The target was a TolC family protein from Pseudomonadota, possibly just one domain of it. The site was a long helical surface with a mix of hydrophobic, polar and charged side chains, and the binder was a 66-residue minibinder with two helices. Every structure and outcome here came from computer prediction, and none was measured in an experiment.

Target sequence: MIAKLLAVDLAPQEAQAKAAIQIAALDTHRLQVSTDVWTQHASLKMETENLSHTTQLVQQSMKSLEIMQGRYLAGVGSMTDVLNAMSAYASAQEQHIEVTRSWQVNRLSLAGSLGRLGFWDLGDE

Starting binder sequence: QDFAAAYRQGLIKLIEKFQKKFEEIDDDDVDAKKKLVQKFFKKILDMDKKAQKAAAEEAAEELKKQ

Here is the predicted structure of the unmutated complex.
């Protein structure tokens, strides 16, 4: 009688405990996806600032190259200044290309994570 | 990072070619030197336009592989 009563009481409690474990696993998964989105958003924000900075650096280095070319054509500049400006532009463009690529990957990865959040919700409707 | 390094290597090779051709021009031929400077500046501008397009396409292709 006691073992039968304990079996009946434990069966509902075991089912409740299994359900609680599954709910906790789902909540943990939701938290992980939300954390990934927040982390990706923060990374995208930082990369957007880097993109702005490297864009300005490329523009400034190209303007400097244009000026040094113009000075050389006017007979008041040196070839060393032109070559240095070309090298500075090459370095700036390498940085900008890398940041542009990283920014695009982060942007598309965030869109993918937001789609996974929507898919999770839409799957239950 | 291979794309960014490859682009920089392309610019370095262009700069080296420019420097070599500039040194081959007679010191007295100022007009030829000026024309060479203008030509290579235009080549760098053309490469700049291509780099922006290629970087965007490379990012899209990388995301497809993931």
């Amino acid at each position: 009688m006691i073992a039968k009563l304990l079996a009946v009481d434990l069966a509902p409690q075991e089912a409740q405990a299994k359900a609680a474990i599954q709910i906790a696993a789902l909540d943990t998964h939701r938290l992980q996806v939300s954390t990934d989105v927040w982390t990706q958003h923060a990374s995208l924000k930082m990369e957007t600032e880097n993109l702005s900075h490297t864009t300005q650096l490329v523009q400034q280095s190209m303007k400097s190259l244009e000026i040094m070319q113009g000075r050389y054509l006017a007979g008041v500049g040196s070839m060393t200044d032109v070559l240095n400006a070309m090298s500075a532009y090459a370095s700036a463009q390498e940085q900008h290309i890398e940041v542009t690529r990283s920014w695009q990957v982060n942007r598309l990865s965030l869109a993918g994570s937001l789609g996974r959040l929507g898919f999770w919700d839409l799957g239950d409707e | 990072q291979d794309f960014a390094a490859a682009y920089r290597q392309g610019l370095i090779k262009l700069i080296e070619k420019f420097q070599k051709k500039f040194e081959e021009i007679d010191d007295d031929d100022v007009d030829a030197k000026k024309k060479l400077v203008q030509k290579f500046f235009k080549k760098i501008l053309d490469m700049d336009k291509k780099a922006q397009k290629a970087a965007a396409e490379e990012a899209a292709e990388e995301l497809k592989k993931q």

Each design made a few replacements in the binder and was compared with the best design so far, initially the starting sequence.

The first design, F3Y+A59S, gave a predicted loss in affinity. Binder F3 had rested against target I97, and binder A59 against target Q104. Both replacements added a hydroxyl, which may have been costly to bury, but the variant could not be placed reliably on the target, so its new contacts were unknown.

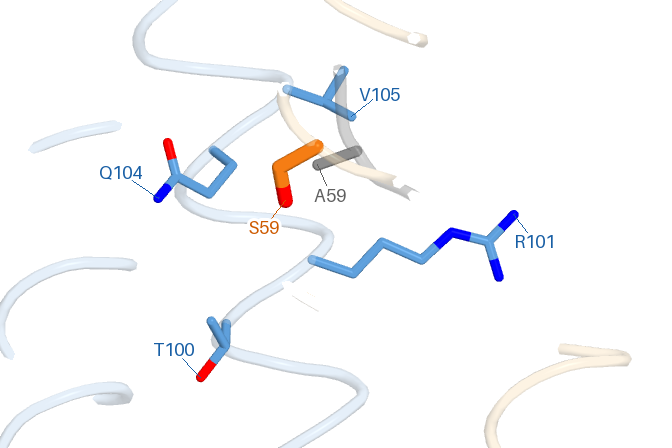
A59S on the earlier design's pose near target Q104 and V105, with the old side chain gray, the new one orange and target residues blue. Throughout, dashed lines are the polar contacts of just the one model drawn; the text counts only contacts that most of the models share.

For the binder carrying I44V+D48T, the computed association was disfavored. Binder I44 had nestled among target L65, M86 and Y89, while binder D48 hydrogen bonded to target Y89 and Q93. No dependable pose emerged. Valine has one carbon fewer and threonine lacks the carboxylate, so either could have loosened the middle of the interface.

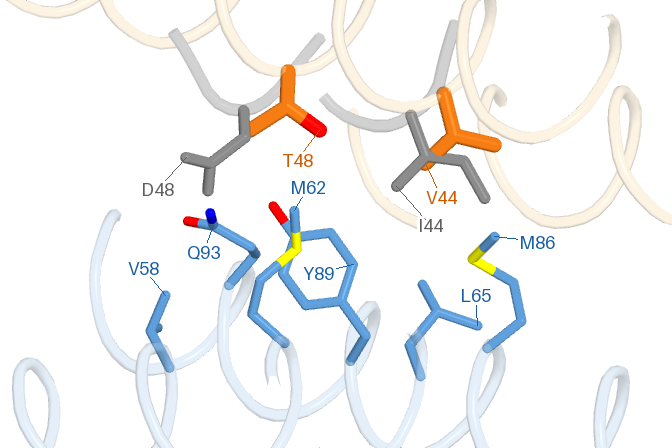
I44V and D48T with target L65, M86, Y89 and Q93.

Next to the best design so far, K34F+F41Y+D48N was predicted to bind far worse. Binder K34 had hydrogen bonded to the backbone of target L73, which a phenylalanine side chain cannot do. Binder F41 had lain across target M62, L65, E66 and Q69, and now bore a hydroxyl, while D48 lost its charge. With the binding mode unresolved, any of the three could have been responsible.

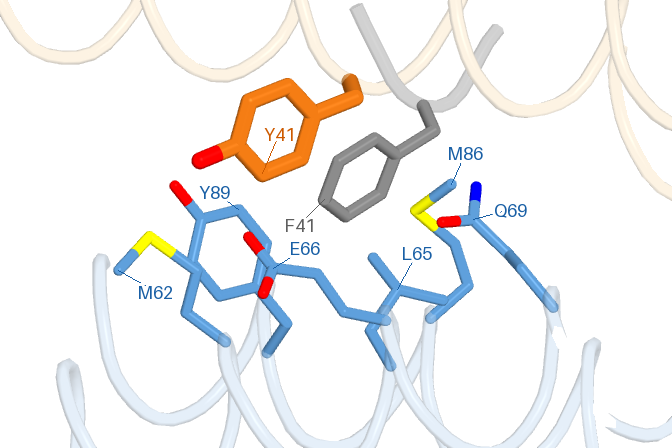
F41Y among target M62, L65, E66 and Q69.

F22L+K34E+F41K brought a drop in modelled affinity. Binder F22 had covered target Y72 and M79, and leucine offered less surface for that. Glutamate at 34 could not donate to a backbone carbonyl, and lysine at 41 put a charge where a ring had met target M62 and L65. These were only plausible costs, since the variant's position was uncertain.

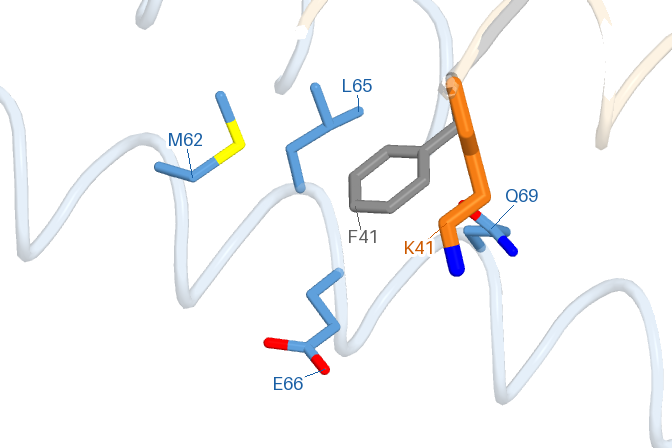
F41K on the earlier design's pose, beside target M62, L65, E66 and Q69.

With A51G+A55K+A59E, predicted association was strongly disfavored. Binder A51 had only grazed target Q93 and I97, A55 had no consistent partner, and A59 met target Q104. The model found no convincing arrangement. Glycine tends to destabilize a helix, and two long charged side chains may have fitted poorly where alanines had been.

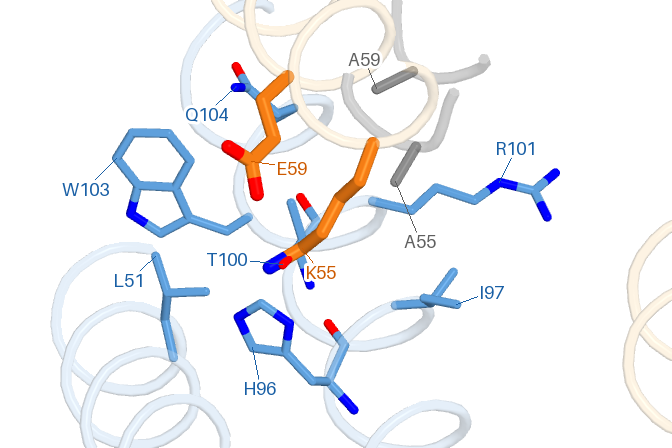
A59E and A55K on the earlier design's pose, near target I97, T100, R101 and Q104.

K34M+F41Y was expected to bind much less well than the best design so far, and it too lacked a trustworthy pose. Methionine could mimic the lysine's hydrocarbon stem against target L73, but not its hydrogen bond. This was the second large loss combining tyrosine at 41 with removal of K34, so the two effects remained entangled.

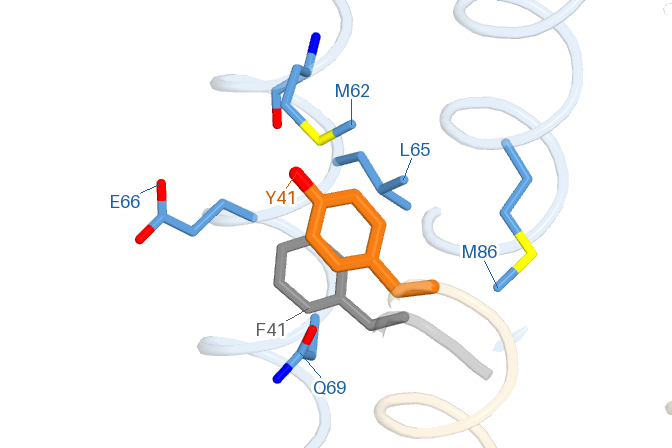
F41Y on the earlier design's pose, with target M62, L65, E66, Q69 and M86.

R8K+L11I+I15Y produced a large computed loss in affinity. On the binder's first helix, R8 had formed a salt bridge with target E94, L11 had touched target Y89 and A90, and I15 had met target M86. The new contacts could not be established. Lysine kept the charge, so I suspected the changed branching at 11 or the bulky ring at 15.

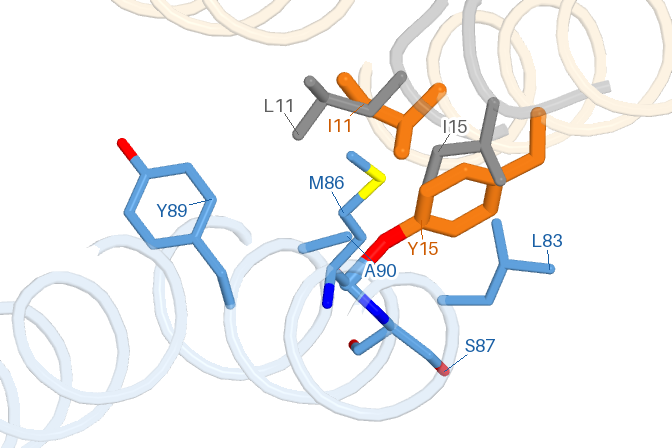
I15Y and L11I facing target M86, S87, Y89 and A90.

For R8E+L11Y+A51G, the predicted association was less favorable, with no settled placement. Glutamate at 8 would have faced target E94 with a like charge, a likely penalty. The polar ring at 11 and the flexible glycine at 51 could also have contributed.

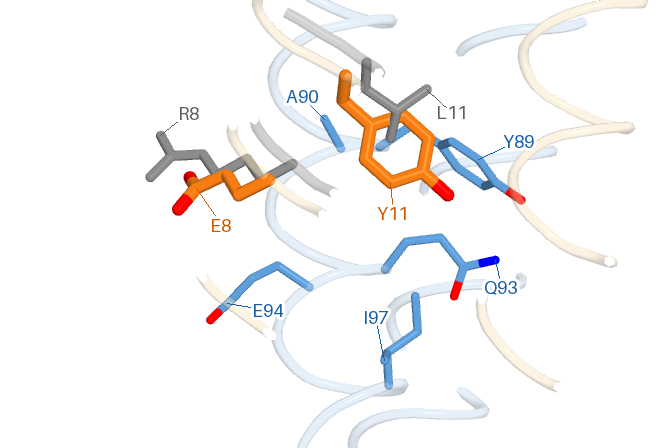
L11Y and R8E near target Y89, A90 and E94.

Against the best design so far, M47H+D48A+E62D was predicted to bind far worse. Binder M47 had no lasting target contact, and binder E62 only brushed target R101 and V105. Although the complex was poorly defined, the clearest suspect was alanine at 48, which could not make the aspartate's hydrogen bonds to target Y89 and Q93.

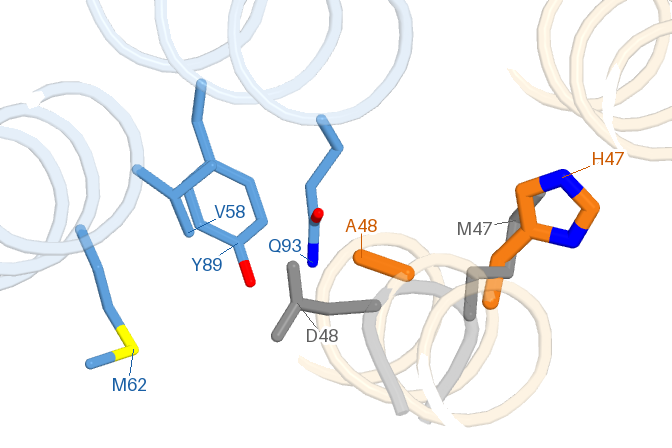
D48A and M47H with target V58, M62, Y89 and Q93.

Q1R+A4R showed a loss in predicted affinity. Binder Q1, at the N-terminus, had been marginally in touch with target E98 and R101, and binder A4 had sat against target E98. Arginine might have paired with that glutamate, but no reliable pose supported this. Crowding at position 4 or repulsion from target R101 were possible reasons.

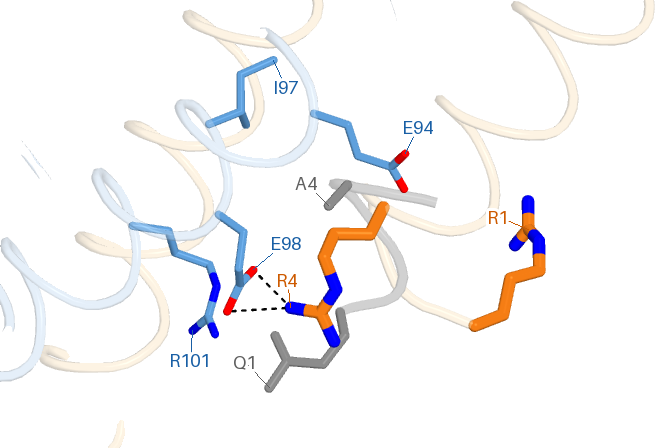
A4R and Q1R near target E94, I97, E98 and R101.

For the binder carrying R8K+L11F, the computed association was favored, and this became the best design so far. Binder K8 kept the salt bridge with target E94, while F11 retained target Y89 and A90 and also reached M86. That wider hydrophobic contact may have outweighed losses elsewhere: binder I44 left target L65, D48 lost its hydrogen bond to target Q93, and binder E58 drew back from target R101.

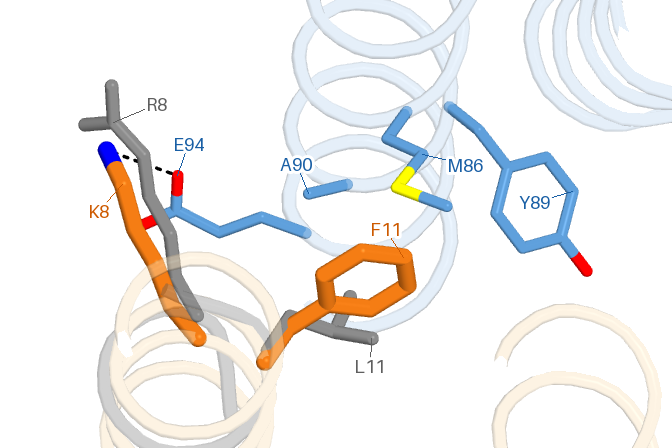
L11F and R8K with target M86, Y89, A90 and E94.

Next to that design, F11W+K34L was predicted to bind far worse, and could not be positioned with any certainty. Tryptophan may have been too large for the space beside target M86, Y89 and A90. Leucine at 34 also gave up the hydrogen bond to the backbone of target L73.

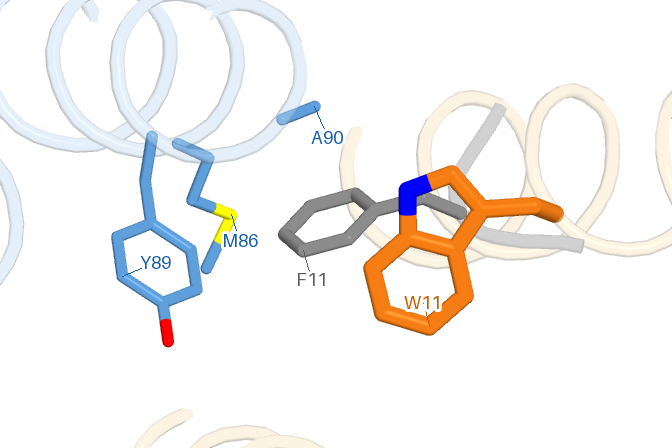
F11W on the earlier design's pose, beside target M86, Y89 and A90.

K8R+A55M gave a large gain in predicted affinity, and both replacements were carried forward. The restored arginine made the same salt bridge to target E94 as lysine had. Binder M55, however, reached target I97 and T100 from a previously idle position, so added nonpolar burial was the likelier explanation, though it was not tested alone. Binder F3, Y7 and D48 picked up contacts with target R101, E94 and Q93, respectively, while binder A4 lost target I97 and F11 lost target Y89.

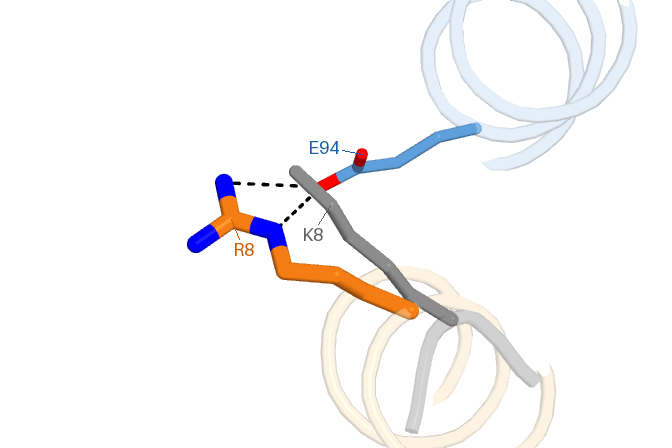
K8R next to target E94.

With F41L+A51G, the modelled association was much less favorable, and no clear binding mode remained. Leucine was still hydrophobic, but probably could not span target M62, L65, E66 and Q69 as the ring had. Binder A51 had only skimmed target I97, so any cost of glycine more likely came through the helix itself.

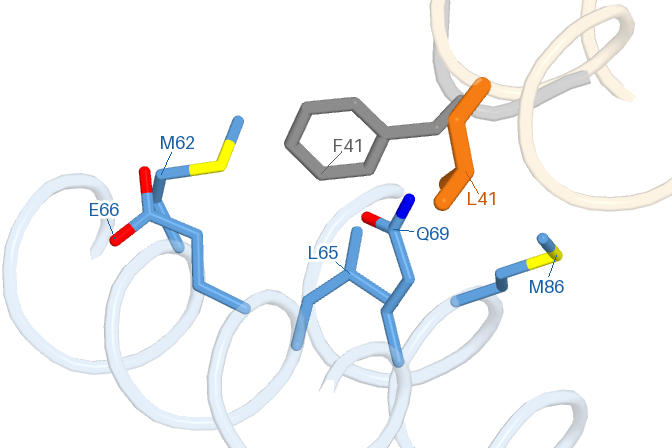
F41L on the earlier design's pose, among target M62, L65, E66 and Q69.

R8N+E58D was predicted to bind worse than the best design so far. Binder N8 still touched target E94 but, being neutral, made no salt bridge. Binder D58 gained a salt bridge to target R101, yet binder E62 lost its own to the same arginine, and A59 lost target Q104. The new ion pair apparently did not make up for the two that went.

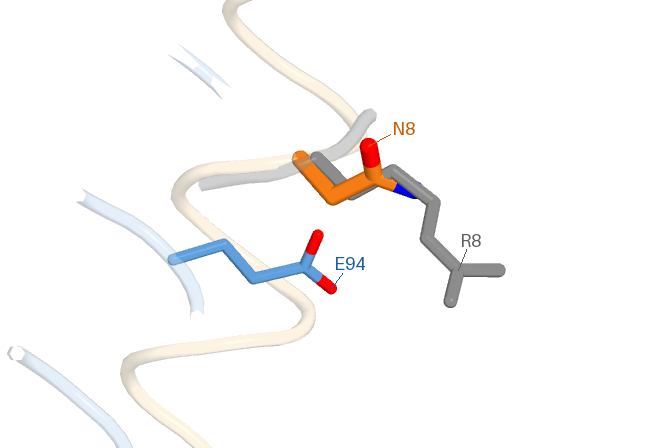
R8N next to target E94.

Q38K+L63A left computed affinity about unchanged and was not kept. Binder K38 lay against target L73 as glutamine had. Binder A63 hardly reached target L108, which leucine had contacted, and binder Q66 lost its hydrogen bond to that residue's backbone. This suggested that the contacts at the binder's C-terminal end contributed little, unless lysine at 38 compensated.

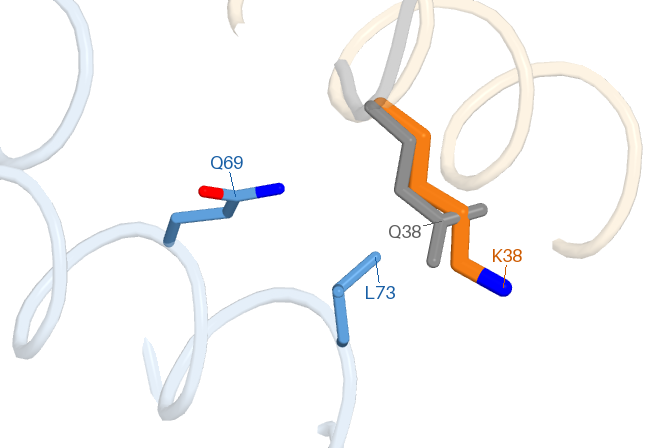
Q38K with target Q69 and L73.

For the binder carrying F11A+F22Y+E58K, predicted association was favored, and all three replacements were kept. Binder Y22 stayed against target M79 and formed a hydrogen bond with target Y72. A11 gave up target M86 and only grazed A90, while K58, like the glutamate before it, made little contact with target R101. Binder I15, F18 and L45 gained contacts with target S87, V82 and M62, respectively. The new hydrogen bond may have helped, or the smaller residue at 11 may have let the helices settle differently.

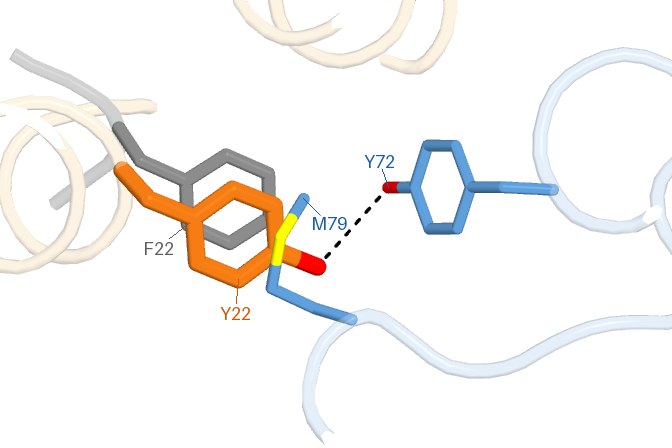
F22Y with target Y72 and M79.

Next to the best design so far, I15V+Q66M was expected to bind about equally well, and was not adopted. Binder V15 kept target M86 but lost S87, and binder I44 also slipped away from target M86. Binder M66 traded the backbone hydrogen bond to target L108 for an added contact with target A111. These changes were either minor or roughly cancelled.

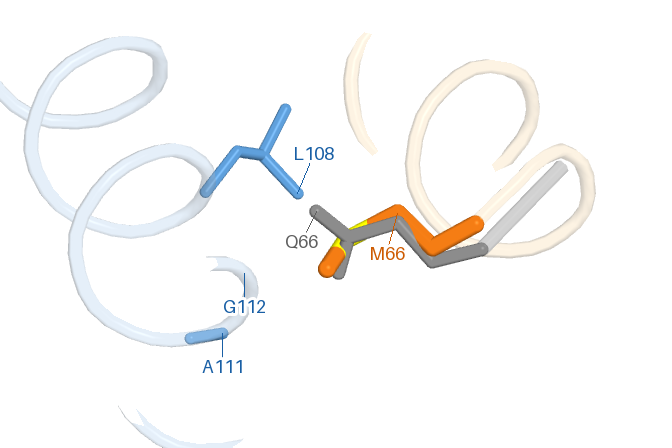
Q66M near target L108, A111 and G112.

The best design overall was therefore the one made by F11A+F22Y+E58K. Relative to the start it carried L11A+F22Y+A55M+E58K, and it was predicted to bind far better, with a confidently modelled interface.

Final binder sequence: QDFAAAYRQGAIKLIEKFQKKYEEIDDDDVDAKKKLVQKFFKKILDMDKKAQKAMAEKAAEELKKQ

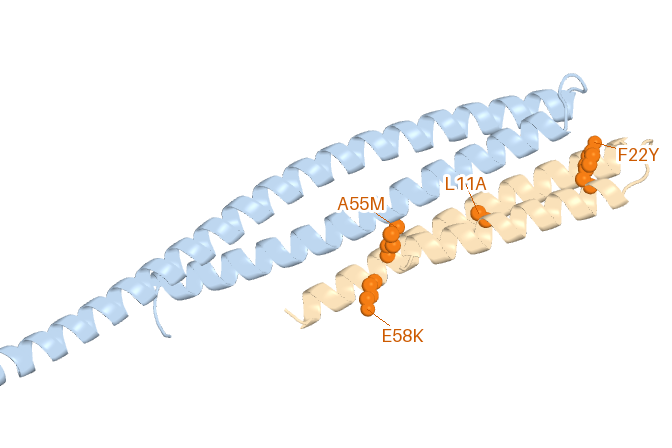
The final complex, with the target pale blue, the binder pale orange and side chains that differ from the start as orange spheres.

Taken together, the predictions favored a long hydrophobic interface with a few well-placed polar groups. In the binder, I15 and F18 covered the patch around target M79, V82, L83 and M86, Y7 lay along target A90 to I97, F41 spanned target M62 to Q69, and I44 met target M86 and Y89. The favored additions were methionine at 55, reaching target I97, T100 and R101, and tyrosine at 22, hydrogen bonding to target Y72.

Among the binder's polar positions, the predictions favored K34 for the backbone of target L73, D48 for target Y89, and arginine or lysine at 8 beside target E94, although the final model showed that last contact without a salt bridge. Binder E62 paired with target R101. Position 11 accepted both phenylalanine and alanine, and positions 38, 63 and 66 appeared tolerant, as did valine at 15.

The changes to avoid were replacing binder K34, F41 or D48, removing the positive charge at 8, and putting glycine at 51, since every design that did so had lower predicted affinity. Each of those designs carried several replacements, so these were recurring patterns and did not establish the effect of any single residue.